The target is a DUF3858 domain-containing protein from Flavobacterium, possibly one domain of it.

Target sequence: MLFFLNEKNPFKQEKREYPVDFGFPFAKRYAITITLPDNFEVENLPKSLGLIMEDNLGVFKFDVAVVDKKIQLSMIHQINEAIFPVDKYEMLKEYYKTMIAKQTEKIVLKRI

Starting antibody Fv, with heavy and light chains each numbered sequentially: VH: EVQLLESGGGLVQPGGSLRLTCATSGFYAFVRNMSWVRQAPGKGLEWVSSYDQLESEKYYADSVKGRFTISRDNSKSTLSLHMNSLRAEDSALYFCAKQYYLASTSGWRPSWGQGTLVTVSS VL: DIQMTQSPSTLSASVGDRVTITCRASQSIDDELAWYQQKPGKAPKLLIYTADNLESGVPSRFSGSGSGTEFTLTISSLQPDDFATYYCQHDGSLPWTFGQGTKVEIK

Predicted starting complex, target first:
Amino acid sequence: MLFFLNEKNPFKQEKREYPVDFGFPFAKRYAITITLPDNFEVENLPKSLGLIMEDNLGVFKFDVAVVDKKIQLSMIHQINEAIFPVDKYEMLKEYYKTMIAKQTEKIVLKRI
Amino acid sequence: EVQLLESGGGLVQPGGSLRLTCATSGFYAFVRNMSWVRQAPGKGLEWVSSYDQLESEKYYADSVKGRFTISRDNSKSTLSLHMNSLRAEDSALYFCAKQYYLASTSGWRPSWGQGTLVTVSS
Amino acid sequence: DIQMTQSPSTLSASVGDRVTITCRASQSIDDELAWYQQKPGKAPKLLIYTADNLESGVPSRFSGSGSGTEFTLTISSLQPDDFATYYCQHDGSLPWTFGQGTKVEIK
């Protein structure tokens, strides 16, 4: 599990009567390097993933690789509109659900 | 559910032009690409062209490169295929397809339209 | 480009038979493979995505397996409605590529 990238899904309601207001478009960028101990290697990595919302309303990028016994991980979470009308609420729910699901995927290590 | 509806097919003479459109409805958070796939009578499925949503890049099969142009109007959720210099071998049923992501399976899943028929004949 | 080779091209079977269709990729495509059923004059119908995930509404007698370069569609007990042509597709990168199809005929 990638607990250090833990964003919680704020959109729990089934339906919503008011727009979602972020105040402004934004991007959050994360870059994390994990150095493996000498007696461990990666058994399983999450797959890298690049996603764009319909109508270019948001972007989620997640990249992970192993380079020289280091796990290099980057994530971009970008919202391109300040205000989402009520008819866009289901799209925002799915975006956050997908992002959270990716962040909870496991990195599995194995002793050598 | 994503729904796709193609239009713009018809009968055209060799060397002529047509514009196909694909309207999308329904709702998914993520789309990888939108594509055109064709099937000539009695033949298999042939990929024609794709628009890559993430990189905003356009791709074409060698058989149509230079003659066909794919474009997307994000504000109207439509994909277009401008077909020029049409040949008899371009006669086919043209399908629009959209590839979207399902978090529950961590996988990409296509959705297809019903197709629009293009016939190139003198 | 990734080539998809489907076998057999035609398959004759009786109702109730177990049917297996194979698709081979020219290089590893991980699990990035879909299976379709198509009846004459109709759009392809998605059966299996991501190699082994059954599409909603598809009967449980259909299953997919495999990864890397070899993939299999299985119909555990063939039904009259399963008379159709089946295609595999690599959809993980562009260009998309399709197998040539397998026509399933009922004896």

The structures and binding effects here are model predictions, so experiments might show something different.

With heavy Phe30Lys and heavy Leu54Lys introduced in the first round, predicted affinity falls. Heavy Phe30, in CDR-H1, lies against a largely hydrophobic patch formed by the target's Leu51, Ile52, Met53, Phe60, Tyr95 and Thr98. Heavy Leu54, in CDR-H2, touches the target's Gly50 and Lys61. The variant cannot be placed reliably, but burying a charge at the first site and putting like charges together at the second could each be costly.

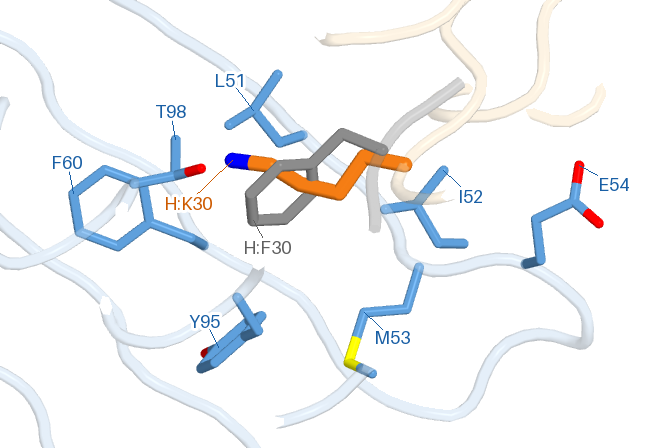
Heavy Phe30Lys, laid onto the parent's pose near the target's Leu51, Met53 and Tyr95, with the old side chain gray, the new one orange and target residues blue. In every panel, a dashed line is a polar contact in that particular model; only those that persist from model to model count as bonds in the text.

Carrying heavy Leu54Ala, the binder is probably no different in strength from the parent. Alanine gives up the target's Gly50 and Lys61 and touches its Ile52 instead. Heavy Arg72 gains a salt bridge to the target's Glu54, while heavy Trp108 loses the target's Leu49 and light Asp30 loses its Lys47. Leucine's bulk seems dispensable, but the parent stays.

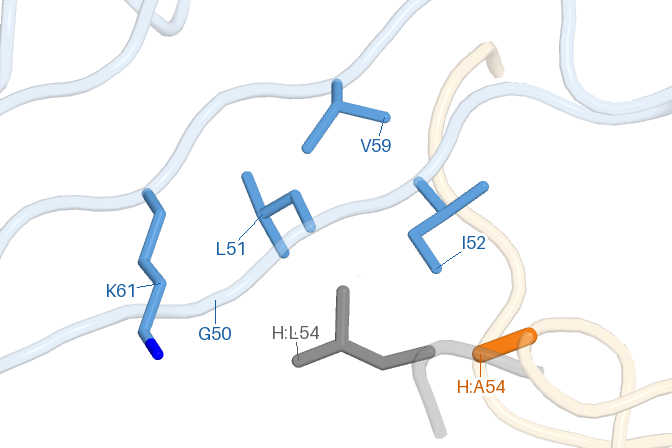
Heavy Leu54Ala beside the target's Gly50, Ile52 and Lys61.

Heavy Phe30Tyr with light Asp31Phe makes for a worse predicted binder, with no dependable pose. Tyrosine brings a hydroxyl to the hydrophobic patch, and phenylalanine removes the salt bridge from light Asp31, in CDR-L1, to the target's Lys47. Either could be responsible.

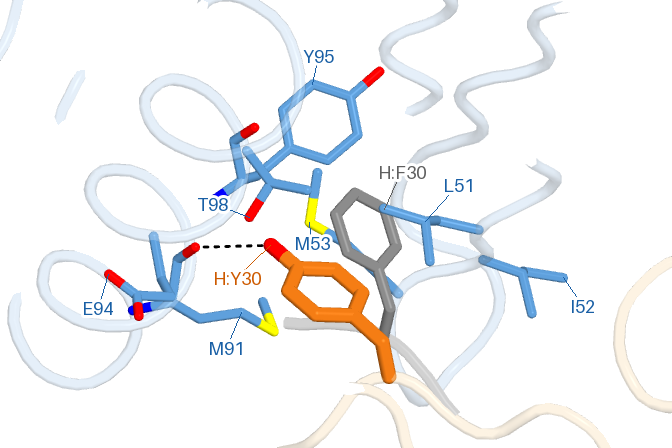
Heavy Phe30Tyr among the target's Leu51, Met53, Met91 and Tyr95.

With heavy Phe30Tyr and heavy Tyr101Pro, the binder appears to bind less tightly in the model, and its placement is again uncertain. Heavy Tyr101, in CDR-H3, normally covers the target's Leu49, Leu51 and Thr98; proline removes that aromatic surface and constrains the loop. Both rounds with tyrosine at heavy 30 fare worse, though neither tests it alone.

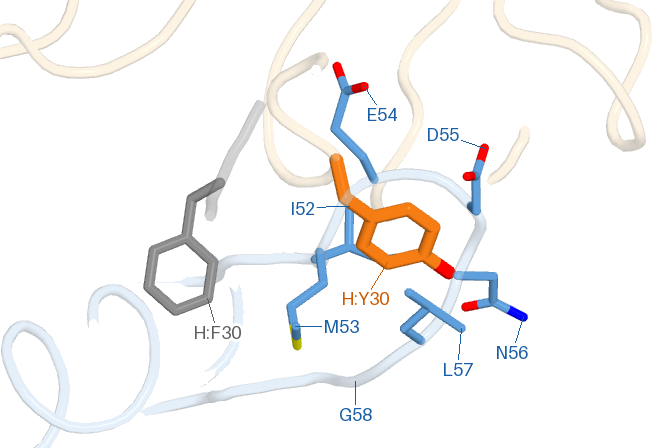
Heavy Phe30Tyr, laid onto the parent's pose, with the target's Ile52, Met53 and Glu54.

With light Asp30Gln introduced, predicted affinity rises. The aspartate's salt bridge to the target's Lys47 disappears, and glutamine finds no lasting partner. Heavy Phe30 also loses the target's Thr98, and heavy Val31 and heavy Lys98 both lose its Glu54. These contacts do not explain the gain. The variant becomes the parent, with light Asp31 still paired to the target's lysine.

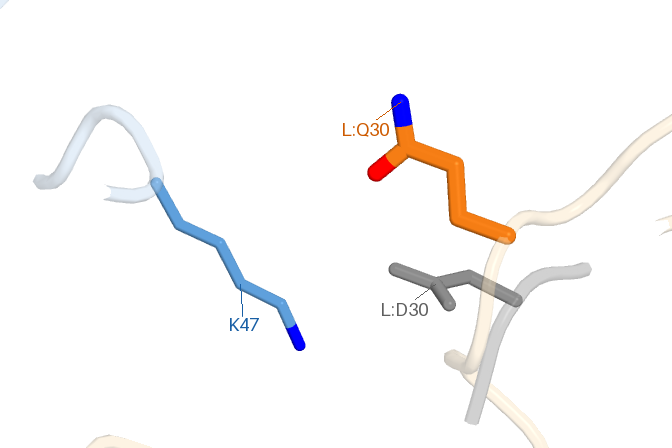
Light Asp30Gln near the target's Lys47.

Carrying heavy Leu54Asn and light Asp31Asn, the binder is probably weaker than the parent. Heavy Leu54 now rests on the target's Gly50 and Ile52; asparagine keeps the Ile52 contact and hydrogen-bonds to the Gly50 backbone. Light Asn31 holds the target's Lys47 through a hydrogen bond in place of the salt bridge. The new bonds may not repay the lost charge pairing and nonpolar surface.

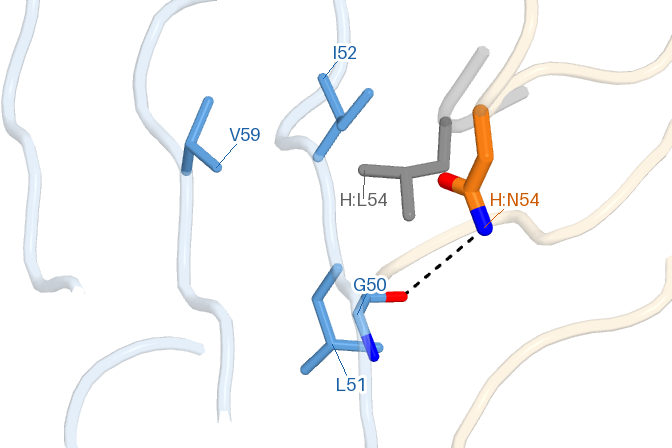
Heavy Leu54Asn beside the target's Gly50 and Ile52.

Heavy Phe30Asn with heavy Tyr101Glu makes for a far worse predicted binder. In the parent, the phenylalanine contacts the target's Leu51, Ile52, Met53, Glu94 and Tyr95, and the tyrosine its Leu49, Leu51 and Thr98. No reliable pose emerges, plausibly because an amide and a carboxylate are poor substitutes for rings over so much nonpolar surface.

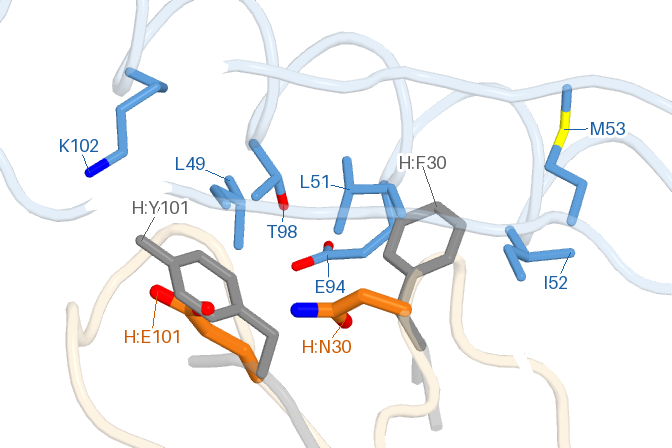
Heavy Phe30Asn and heavy Tyr101Glu with the target's Leu49, Leu51, Met53 and Thr98.

With heavy Leu54Thr and heavy Ser106Tyr, the binder is predicted to bind much less tightly, and it has no convincing pose. Threonine puts a hydroxyl where leucine met the target's Gly50 and Ile52. Tyrosine replaces a small CDR-H3 residue that hydrogen-bonds to the target's Glu105. Crowding there is possible, but the two effects cannot be separated.

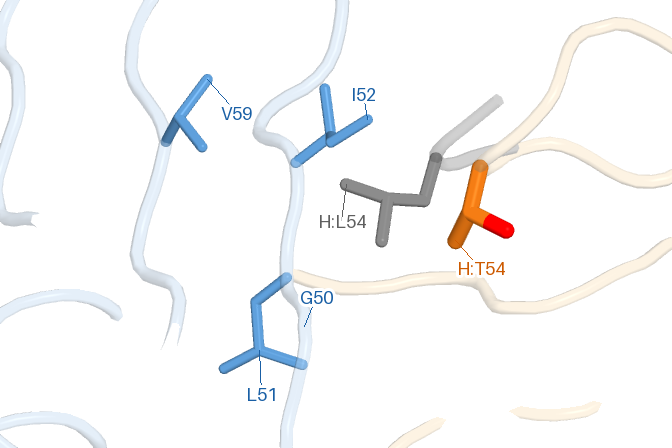
Heavy Leu54Thr near the target's Gly50, Leu51 and Ile52.

With light Asp31Trp introduced, predicted affinity falls sharply and the pose becomes unreliable. Here the cost belongs to a single replacement. Aspartate supplies the light chain's remaining salt bridge to the target's Lys47, so losing the charge, adding a bulky indole, or both may be to blame.

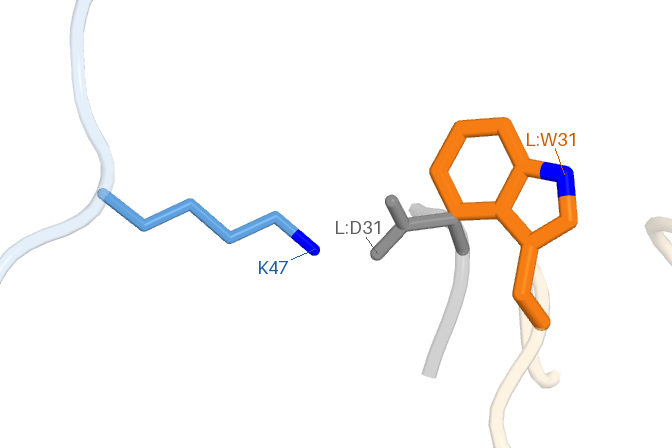
Light Asp31Trp near the target's Lys47.

Carrying heavy Tyr101Phe and heavy Thr105Ser, the binder is probably weaker than the parent. Phenylalanine keeps the target's Leu51 and Thr98 but loses its Leu49. Neither residue at heavy 105 touches the target consistently, and heavy Ala103 gains a backbone hydrogen bond to the target's Glu94. Tyrosine's extra reach may matter, although an effect of serine on loop shape is also possible.

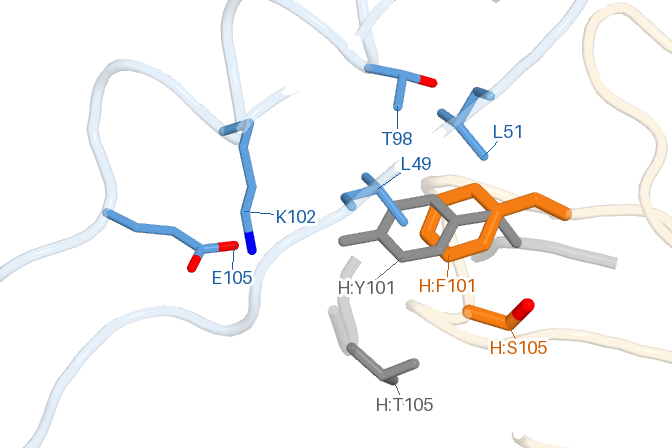
Heavy Tyr101Phe and heavy Thr105Ser with the target's Leu49, Leu51 and Thr98.

Heavy Ala29Lys with heavy Leu54Val makes for a far better predicted binder, which becomes the parent. Heavy Ala29, in CDR-H1, has no persistent contact by this stage. Lysine forms a salt bridge with the target's helical Glu94, lies against its Met91, and makes a backbone-to-backbone hydrogen bond with its Glu54. Valine keeps the target's Gly50 and Ile52 and adds its Leu51 and Lys61.

The pose shifts too. Heavy Phe27 gains the target's Glu54 and Met91, and the heavy Tyr28 backbone bonds to that same glutamate, while heavy Phe30 loses the target's Ile52 and heavy Tyr101 its Thr98. Lysine's long stem and charged tip seem suited to a methionine beside an acid, and compact valine may sit closer to the strand, but neither can take the credit alone.

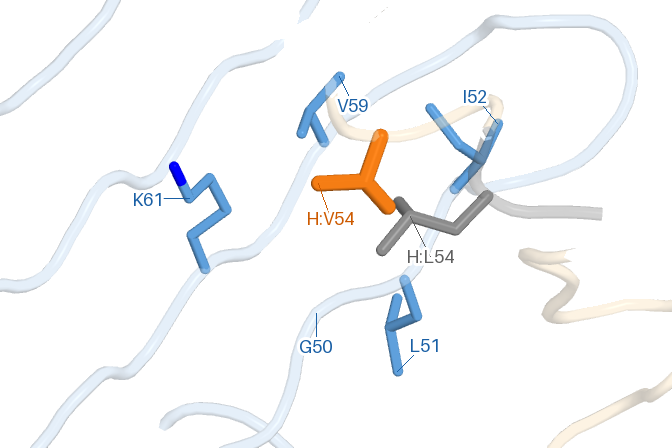
Heavy Leu54Val against the target's Gly50, Leu51, Ile52 and Lys61.

With light Gln30Trp, the modelled binder appears to bind about as tightly. Glutamine now leans on the target's Lys47; tryptophan does likewise and adds a hydrogen bond to the backbone of its Leu45. However, light Asp31 loses its packing against that lysine, and heavy Ala103 its contact with the target's Glu94. The changes may cancel, and the parent keeps glutamine.

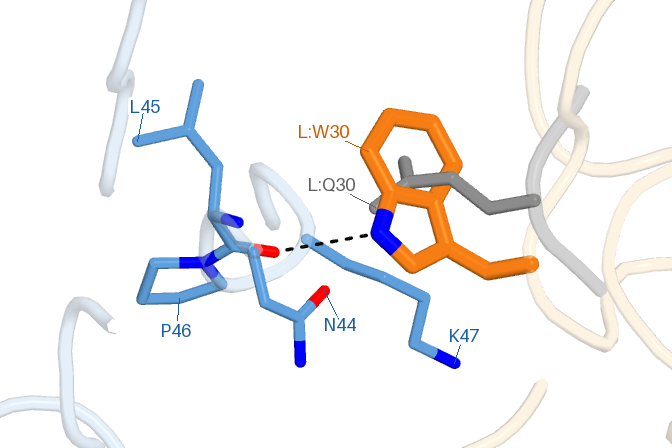
Light Gln30Trp beside the target's Leu45 and Lys47.

With heavy Lys29Ser and light Asp31Glu introduced, predicted affinity drops steeply, leaving no trustworthy pose. Serine can neither form lysine's salt bridge to the target's Glu94 nor cover its Met91 as fully. Glutamate keeps the charge facing the target's Lys47 but carries it farther out. Losing the lysine is the more obvious suspect, though the longer acid may also fit poorly.

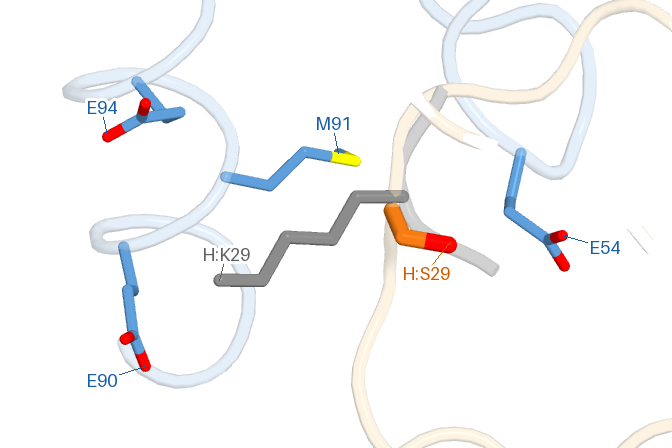
Heavy Lys29Ser with the target's Glu54, Met91 and Glu94.

Carrying heavy Trp108Gln and light Asp31Trp, the binder is probably far weaker than the parent, and it cannot be placed with confidence. Glutamine removes a CDR-H3 indole from the target's Leu49 and Leu51, while the light-chain replacement again removes the salt bridge to its Lys47. Since light Asp31Trp is already very costly alone in an earlier parent, this says little about heavy Trp108 itself.

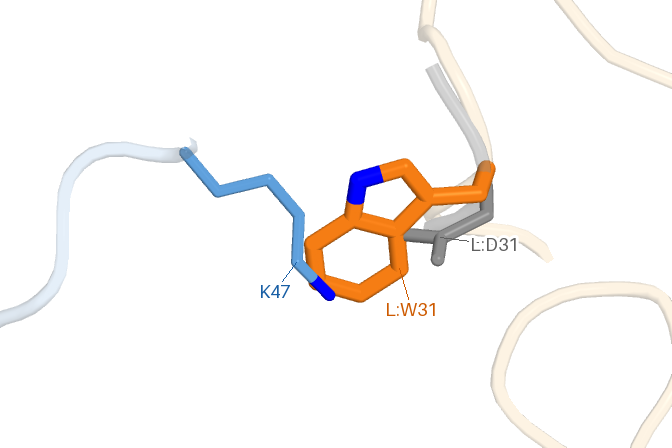
Light Asp31Trp, laid onto the parent's pose, near the target's Lys47.

Heavy Val31Ser with heavy Pro110Thr makes for a better predicted binder, and both are kept. In CDR-H1, serine preserves valine's backbone-to-backbone hydrogen bond with the target's Ile52, and trades packing on that residue for a hydrogen bond to the target's Glu54. Heavy Gln53 now contacts the isoleucine as heavy Val54 leaves it. Backbone hydrogen bonds from heavy Tyr28 to the target's Glu54 and from heavy Ser106 to its Lys47 are lost. A hydroxyl beside the glutamate is a plausible benefit, but heavy 110, without steady target contact before or after, could act through the shape of CDR-H3.

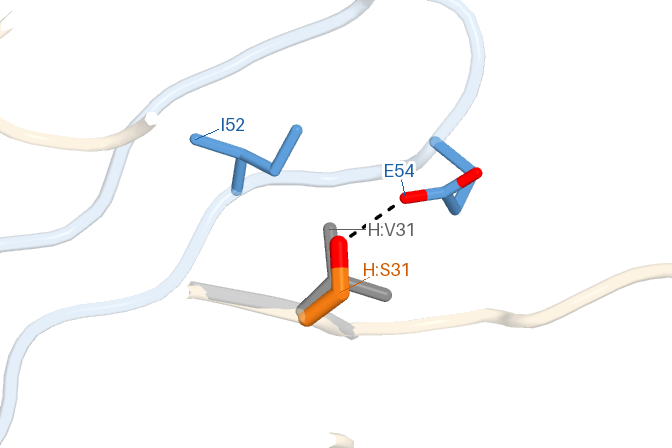
Heavy Val31Ser beside the target's Ile52 and Glu54.

The best design overall carries heavy Ala29Lys, Val31Ser, Leu54Val and Pro110Thr, together with light Asp30Gln. It is predicted to bind far better than the start, with a confidently modelled interface.

Final sequence: VH: EVQLLESGGGLVQPGGSLRLTCATSGFYKFSRNMSWVRQAPGKGLEWVSSYDQVESEKYYADSVKGRFTISRDNSKSTLSLHMNSLRAEDSALYFCAKQYYLASTSGWRTSWGQGTLVTVSS VL: DIQMTQSPSTLSASVGDRVTITCRASQSIQDELAWYQQKPGKAPKLLIYTADNLESGVPSRFSGSGSGTEFTLTISSLQPDDFATYYCQHDGSLPWTFGQGTKVEIK

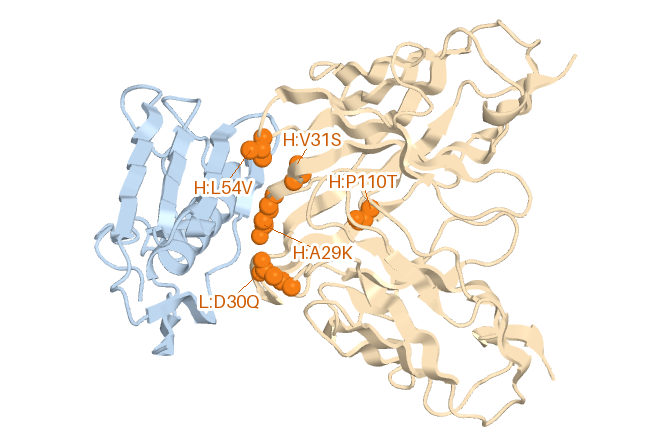
The whole final complex, with the target pale blue, the binder pale orange and side chains that differ from the start as orange spheres.

The predictions favor aromatic cover for the target's hydrophobic strand and neighboring helix: heavy Phe30 on Leu51, Met53, Met91 and Tyr95, and heavy Tyr101 and Trp108 on Leu49 and Leu51. Every variant that alters these rings fares worse, though always with a second replacement. At heavy 54, facing the target's Gly50, they lean toward a modest nonpolar side chain such as valine.

Around that core, they favor matched polar partners. Heavy Lys29 pairs with the target's Glu94, heavy Ser31 and Lys98 with its Glu54, heavy Glu55 with its Lys61, and light Asp31 with its Lys47. Backbone hydrogen bonds from heavy 29 and 31 anchor CDR-H1 to the target's Glu54 and Ile52. Light 30 does better with glutamine than aspartate and tolerates tryptophan. The changes to avoid, on these predictions, are polar or charged replacements over the hydrophobic patch, a short side chain at heavy 29 and, most clearly, a bulky aromatic in place of light Asp31.